# A nanobody interface on HesB

The target is the Fe-S cluster assembly protein HesB from Micrococcales: MLTLTENAGTVVSDLVSRASETDTAGLRIQQGDNRFDIAIADAPAPTEVVVEREGARVFMDAPVAQVLDEMTLDAVVTPEGDIRFALAPQL

The starting binder is a nanobody (VHH): EVQLVESGGGLVQPGRSLTLSCAASGSTFSDDAMGWYRQAPGKQRELVAAIIGEGTKYADSVKGRFTISRDNAKNSIYLQMNSLRPEDTALYYCARFGWDPSFSLYWGQGTQVTVSS

Modelled complex:
């Protein structure tokens, strides 16, 4: 199962709260062409897998969730204030 | 934009070895985790091996047989596959786990490995 670092949980909660007023909102990870994309969504789709860390939510359909199984989502804020996400294998 | 090019696949007999290579281009961050996924016909894509820094991770089915390695000077990773079995038959994809605002799991077109008598 995908996990979130403490930093990722904080960043996702901040982004989601700024983009949506709903308490069901989260970060959706979607399959793009040769990469995954992220978006803020007001609620999960009925068939999506939801991963949660301290109120921060990430939504994925089943194929994406399988690919990200045993991965950790991390986030950093650069010195310039930009947000960057990264995936890392659970070691 | 990151581009990944896999090579080294082929048809081999059980018990033999292959080395897969993946060259990455367009990367601006040499610390990115990289890895290999595989997809057999009718199955979902699964993680085979990953490397970040000095740490490595392997699927249970390949531990002791496969070794991932990295050459940062060539911006490349390798998968040494020993003691190949028919169940290792799959399309093998190189993947990069990057730091990127637009999102950061990239993969290539894949290289076919077929293990058959």
């Amino acid at each position: 199962m995908l996990t979130l670092t403490e930093n990722a949980g904080t960043v996702v909660s901040d982004l989601v709260s700024r983009a949506s007023e709903t308490d069901t909102a989260g970060l959706r990870i979607q399959q793009g062409d040769n990469r995954f994309d992220i978006a803020i969504a007001d609620a999960p789709a009925p068939t999506e897998v939801v991963v949660e860390r301290e109120g921060a939510r990430v939504f994925m359909d089943a194929p994406v969730a399988q690919v990200l199984d045993e991965m950790t989502l991390d986030a950093v804020v650069t010195p310039e204030g930009d947000i960057r996400f990264a995936l890392a294998p659970q070691l | 934009e990151v581009q990944l090019v896999e090579s080294g696949g082929g048809l081999v007999q059980p018990g033999r070895s292959l080395t897969l290579s993946c060259a990455a281009s367009g990367s601006t961050f040499s610390d990115d985790a990289m890895g290999w996924y595989r997809q057999a016909p009718g199955k979902q894509r699964e993680l085979v091996a990953a490397i970040i820094g000095e740490g490595t991770k392997y699927a249970d089915s390949v531990k002791g047989r496969f070794t991932i390695s990295r050459d940062n000077a060539k911006n490349s990773i390798y998968l040494q596959m020993n003691s190949l079995r028919p169940e290792d038959t799959a399309l093998y994809y190189c993947a990069r786990f990057g730091w990127d605002p637009s999102f950061s799991l990239y993969w290539g077109q894949g290289t076919q490995v077929t293990v058959s008598s």

Numbering runs sequentially along each chain, not by an antibody scheme, and all mutations are in the binder. Every structure and every effect on binding here comes from computation, not experiment.

The site is largely a hydrophobic face of the target's strands, including Phe36, Met71 and Phe85 to Leu87, covered by the binder's CDR3. CDR2 meets target Glu70 and the chain end, Pro89 to Leu91, while the framework rests on a target helix at Gln66 and Val67. Each step starts from the best design so far, called the parent.

## CDR2 and the target's chain end

The first step changes alanine 50 to leucine and lysine 57 to histidine. Ala50 lies against target Pro89, and Lys57 forms a salt bridge with target Glu70 and a hydrogen bond to the Gln90 backbone. This binder is predicted to underperform the parent. It cannot be placed reliably, but shorter, mostly neutral histidine probably gives up the salt bridge.

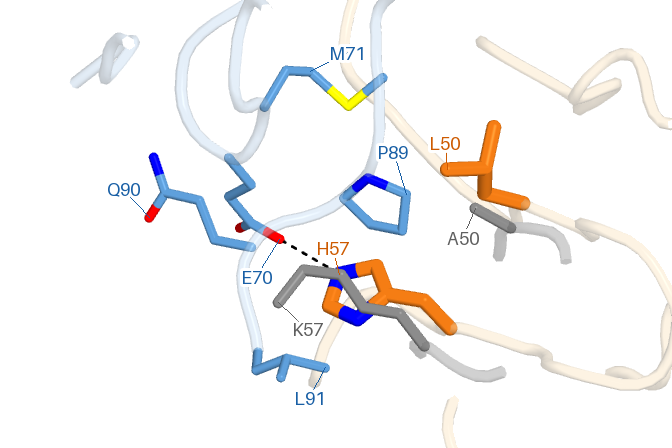
Lysine 57 to histidine and alanine 50 to leucine near target Glu70 and Pro89, with old side chains gray, new ones orange and target residues blue. Here and below, any dashes link polar atoms that lie close in one sampled model; some don't hold up in repeat predictions, and the text doesn't count them.

Next come lysine 57 to tryptophan, at the same salt bridge, and tyrosine 106 to glutamine, where CDR3 grazes target Asn34 and Arg35. Applied to the parent, the pair disfavors predicted binding. The new contacts are uncertain, though tryptophan has no charge to offer target Glu70.

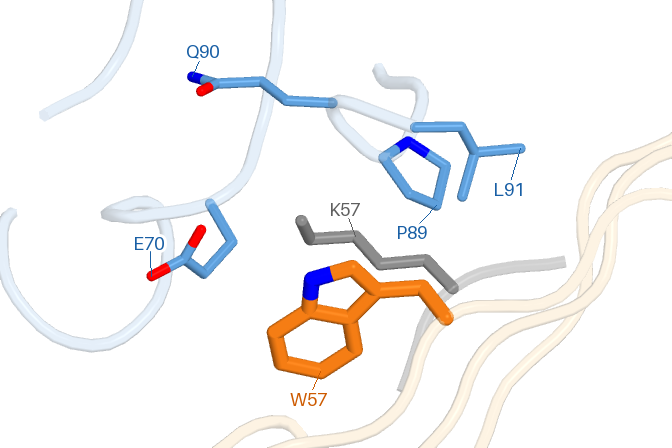
Lysine 57 to tryptophan beside target Glu70 and Gln90.

Glycine 55 to aspartate and serine 102 to isoleucine alter light contacts, the first with target Leu91 and the second with target Arg35 and Phe36. This binder is modelled to bind about as strongly as the parent, which is retained. Asp55 settles against target Leu91 and other binder residues gain contacts with target Pro89 and Leu87, while Ile102 stays peripheral. Added contact alone does not ensure a gain.

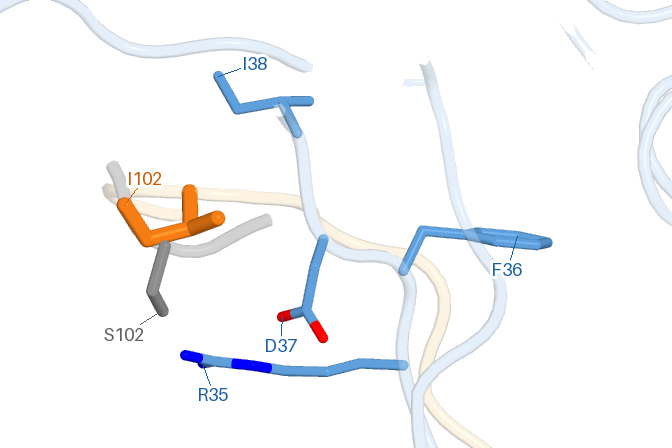
Serine 102 to isoleucine near target Arg35 and Phe36.

## CDR3 on the target's strands

Glycine 98 to tyrosine, at a residue skimming target Phe85 to Leu87, is paired with tyrosine 106 to glutamine, near target Asn34 and Arg35. With these, the binder is expected to bind less tightly. No dependable pose emerges. A large ring may not fit at 98, but the mutation at 106 could also be responsible.

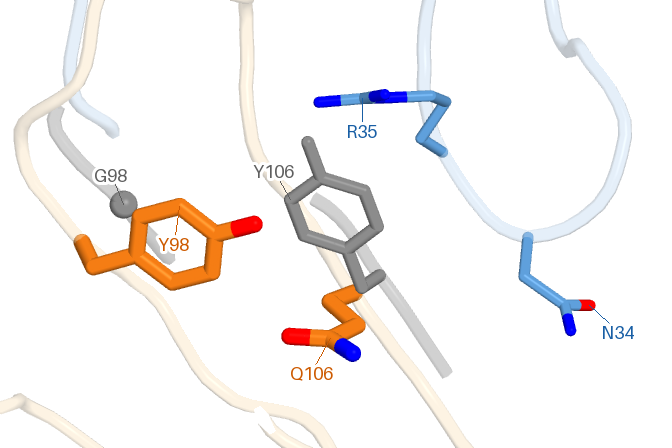
Glycine 98 to tyrosine and tyrosine 106 to glutamine, with target Asn34 and Arg35.

The next step changes glycine 53 to leucine and tryptophan 99 to isoleucine. Gly53 has no lasting contact, whereas Trp99 spans two target strands, Asp74 to Val76 and Arg84 to Ala86. The variant is predicted to fall short of the parent. Its placement is unresolved, but isoleucine probably cannot cover what the broad indole ring does.

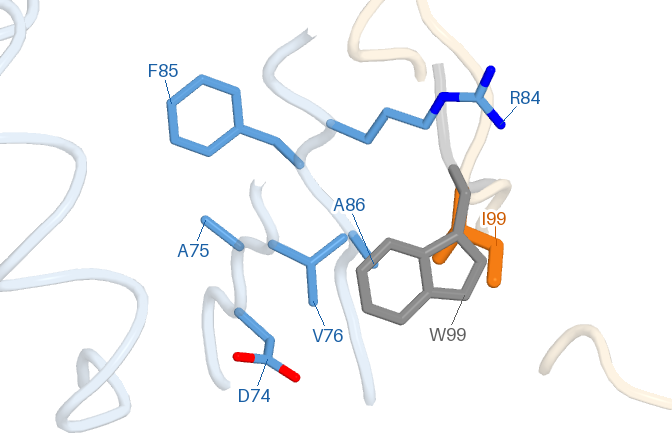
Tryptophan 99 to isoleucine by target Asp74 to Val76 and Arg84 to Ala86.

Lysine 57 to isoleucine, phenylalanine 97 to serine and tryptophan 99 to glycine come together. Phe97 sits on target Met71 and Leu87, and the other two supply the salt bridge and the strand cover. The combination disfavors computed binding. No pose is trustworthy, and losing a charge and two rings at once leaves the cost unassigned.

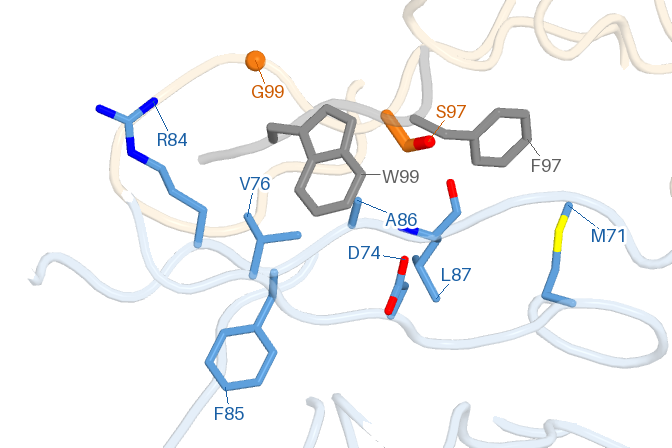
Tryptophan 99 to glycine and phenylalanine 97 to serine, laid onto the parent's pose near target Met71, Phe85 and Leu87.

Tryptophan 99 to glutamine replaces the same strand-spanning ring, and proline 101 to methionine alters a faint contact with target Ile83 and Arg84. This binder is predicted to bind more weakly than the parent. Its geometry is unclear, but the lost indole is again a plausible cause.

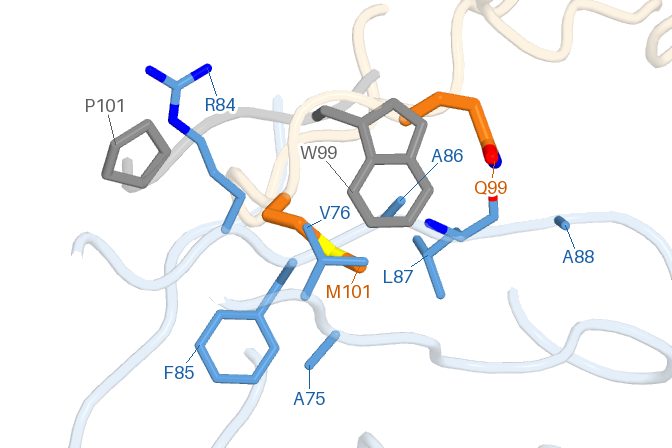
Tryptophan 99 to glutamine and proline 101 to methionine, laid onto the parent's pose by target Val76, Arg84 and Phe85.

Phenylalanine 103 to threonine accompanies leucine 105 to phenylalanine. Phe103 nestles among target Ile29, Phe36, Ile38 and Leu87, while Leu105 touches target Phe36 and hydrogen-bonds to it backbone to backbone. The binder is expected to bind about as tightly, and the parent stays. Thr103 has no stable contact, but Phe105 keeps the backbone bond and reaches target Leu87, so one ring may compensate for the other.

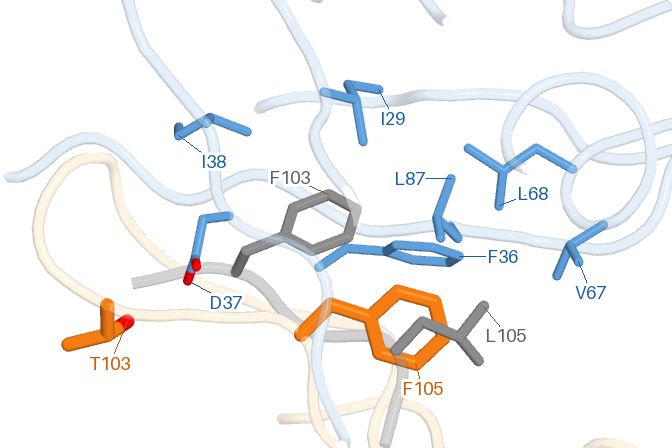
Leucine 105 to phenylalanine and phenylalanine 103 to threonine among target Phe36, Ile38 and Leu87.

The same two mutations return with serine 102 to aspartate, on the fringe of target Arg35 and Phe36. This binder roughly matches the parent in prediction and is not kept. Thr103 now touches target Ile38, and Phe105 meets target Phe36, Val67 and Leu87. Asp102 only brushes target Arg35 despite their opposite charges.

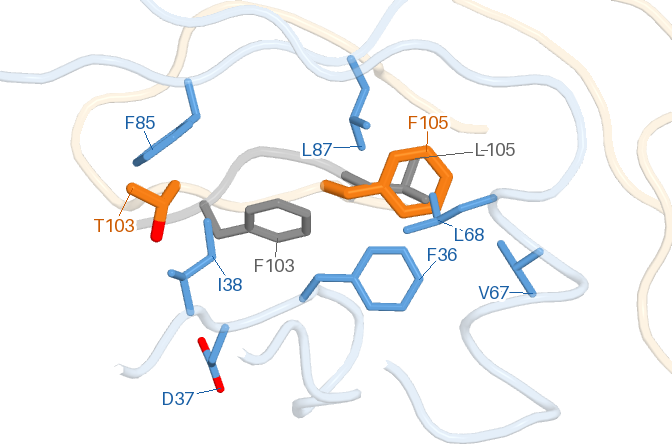
Leucine 105 to phenylalanine and phenylalanine 103 to threonine near target Ile38, Val67 and Leu87.

The next mutations are threonine 28 to isoleucine, isoleucine 52 to glutamine and serine 104 to proline. Thr28 is off the interface, Ile52 leans on target Leu91, and Ser104 grazes target Phe36. Together they favor predicted binding, and this design becomes the parent. Pro104 lies along target Phe85, Ala86 and Leu87, Gln52 meets target Pro89, and Phe103 gains target Leu68. Proline may both fill nonpolar space and stiffen the loop, though its effect is not isolated.

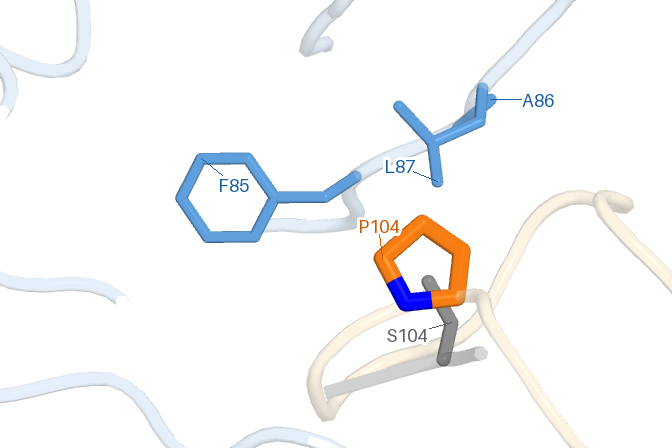
Serine 104 to proline against target Phe85, Ala86 and Leu87.

Glutamine 52 to aspartate and proline 104 to threonine revisit those contacts, along with serine 102 to glycine, which lightly touches target Arg35 and Phe85. This binder is computed to bind far more weakly than the parent. It has no reliable pose. Removing proline while adding glycine may loosen CDR3, and a charge may suit target Pro89 poorly.

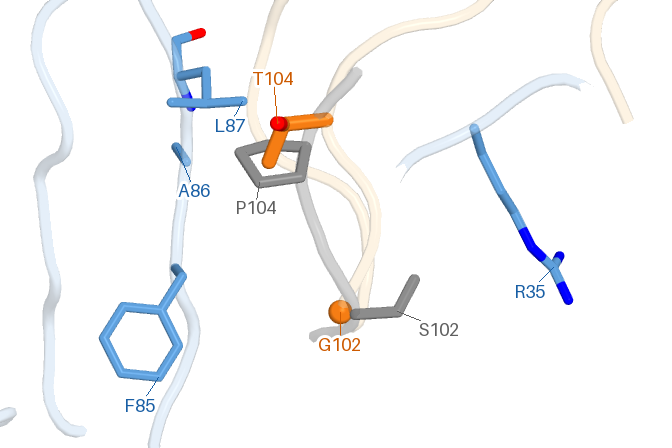
Proline 104 to threonine and serine 102 to glycine near target Arg35 and Phe85 to Leu87.

Tryptophan 99 to tyrosine, phenylalanine 103 to threonine and proline 104 to serine change the residues covering target Val76, Phe36 and Phe85 to Leu87. The binder is expected to bind less tightly. Tyr99 hydrogen-bonds to target Asp74, but Thr103 and Ser104 both leave target Leu87, and binder Asp100 loses its backbone bond to target Phe85. The new polar contact apparently cannot repay these losses.

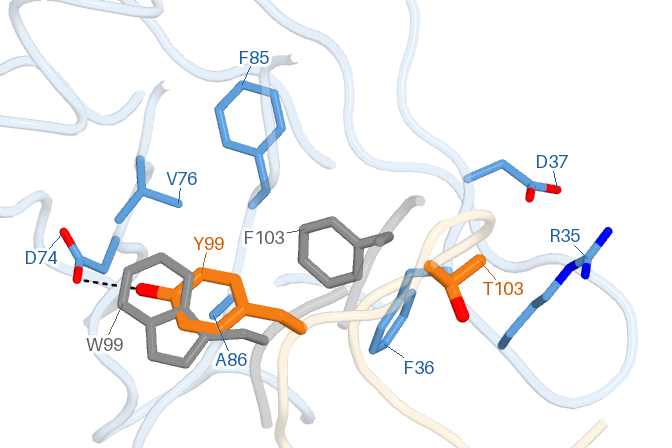
Tryptophan 99 to tyrosine and phenylalanine 103 to threonine with target Phe36, Asp74 and Phe85.

## The rim and the contact loops

Aspartate 31 to threonine in CDR1 and glutamate 54 to glycine in CDR2 replace residues with no persistent target contact. This binder is predicted to outbind the parent and replaces it. Neither new residue engages the target, so the contacts do not explain the gain. Shedding negative charge near an acidic target is one possibility.

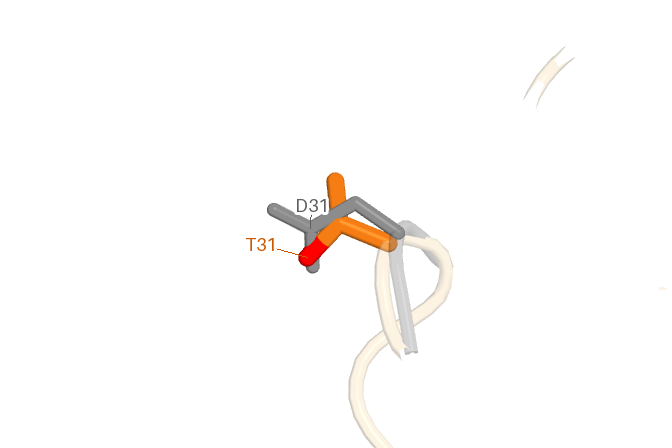
Aspartate 31 to threonine, with no target residue close enough to draw.

Glycine 55 to serine comes with aspartate 100 to tyrosine. Gly55 skims target Leu91, and in this parent Asp100 forms a salt bridge with target Arg35 besides its backbone bond to target Phe85. The pair strongly disfavors modelled binding. Tyr100 keeps the backbone bond but loses the salt bridge, a likely cost. Ser55 remains marginal, and binder Gln52 slips off target Pro89.

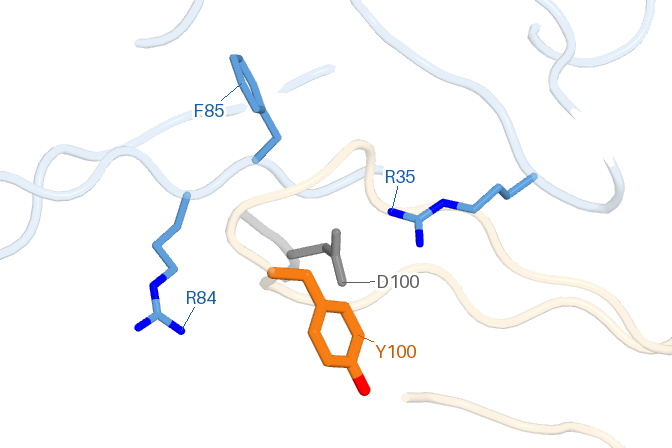
Aspartate 100 to tyrosine beside target Arg35, Arg84 and Phe85.

Alanine 50 to lysine and threonine 56 to arginine alter residues that respectively rest on target Pro89 and graze target Leu91. This binder is predicted to bind far more weakly than the parent and cannot be positioned with confidence. Taken with the earlier leucine, this suggests little room at 50, although neither mutation is tested alone.

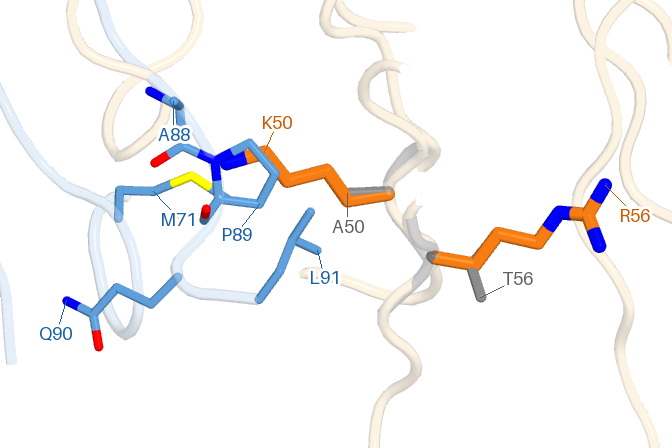
Alanine 50 to lysine and threonine 56 to arginine, laid onto the parent's pose near target Pro89 and Leu91.

Phenylalanine 97 to leucine, over target Met71 and Leu87, is joined by glycine 98 to lysine, at the edge of target Phe85 to Leu87. The binder is expected to bind much less tightly. Leu97 keeps both partners and Lys98 makes little contact, while binder Pro101 leaves target Arg84. These modest changes hardly explain so large a drop, though the loop may be strained.

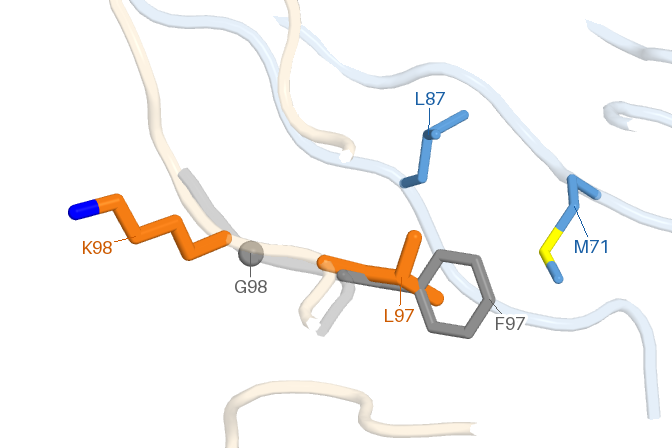
Phenylalanine 97 to leucine and glycine 98 to lysine by target Met71 and Leu87.

Threonine 56 to valine and lysine 57 to serine follow. Thr56 brushes target Leu91, and Lys57 engages target Glu70, Gln90 and Leu91. This binder is predicted to underperform the parent by a wide margin. Val56 has no stable contact, and Ser57 retains only target Leu91. The lost salt bridge and hydrogen bond probably matter, since every step replacing Lys57 fares worse.

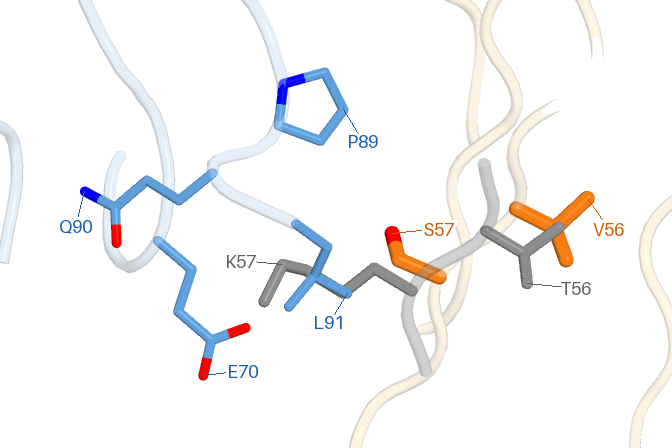
Lysine 57 to serine and threonine 56 to valine near target Glu70, Gln90 and Leu91.

Glycine 53 to leucine, off the contact surface, is combined with glycine 98 to proline, bordering target Phe85 to Leu87. The pair strongly favors predicted binding and is carried forward. Neither residue adds direct contact, though binder Gln52 gains target Leu91 and binder Trp107 regains target Phe36. Proline may hold CDR3 in a suitable shape where tyrosine and lysine would not, but Leu53 could share the credit.

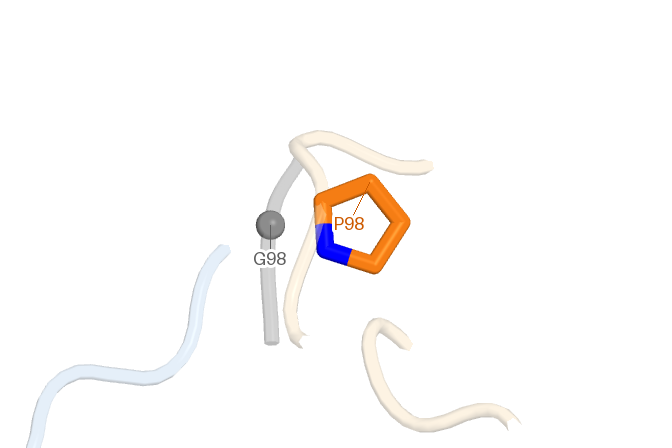
Glycine 98 to proline, with no target residue near enough to show.

## The whole interface

That last design is the best overall and is predicted to bind far better than the start. It carries the new residues Ile28, Thr31, Gln52, Leu53, Gly54, Pro98 and Pro104.

Its sequence is: EVQLVESGGGLVQPGRSLTLSCAASGSIFSTDAMGWYRQAPGKQRELVAAIQLGGTKYADSVKGRFTISRDNAKNSIYLQMNSLRPEDTALYYCARFPWDPSFPLYWGQGTQVTVSS

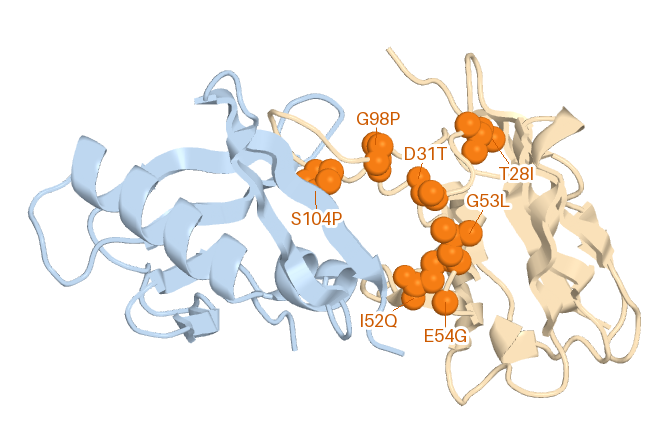
The final complex, with the target pale blue, the binder pale orange and side chains that differ from the start as orange spheres.

The predictions favor a CDR3 that spreads nonpolar rings over the target's strands: Trp99 across target Val76 and Phe85, Phe97 on target Met71 and Leu87, and phenylalanine near target Phe36, at either 103 or 105. Prolines at 98 and 104 appear in improved designs, suggesting that a firm loop helps. Framework Tyr37 and Trp107 support it against target Val67.

Around that core, the predictions favor two salt bridges, binder Lys57 to target Glu70 and binder Asp100 to target Arg35, with small Ala50 and neutral Gln52 beside target Pro89. They also prefer the binder without its acidic pair at 31 and 54. They argue against replacing Trp99, breaking either salt bridge, or placing long or bulky side chains at 50 or 98. Because every step combines mutations, each of these single-position preferences remains an inference.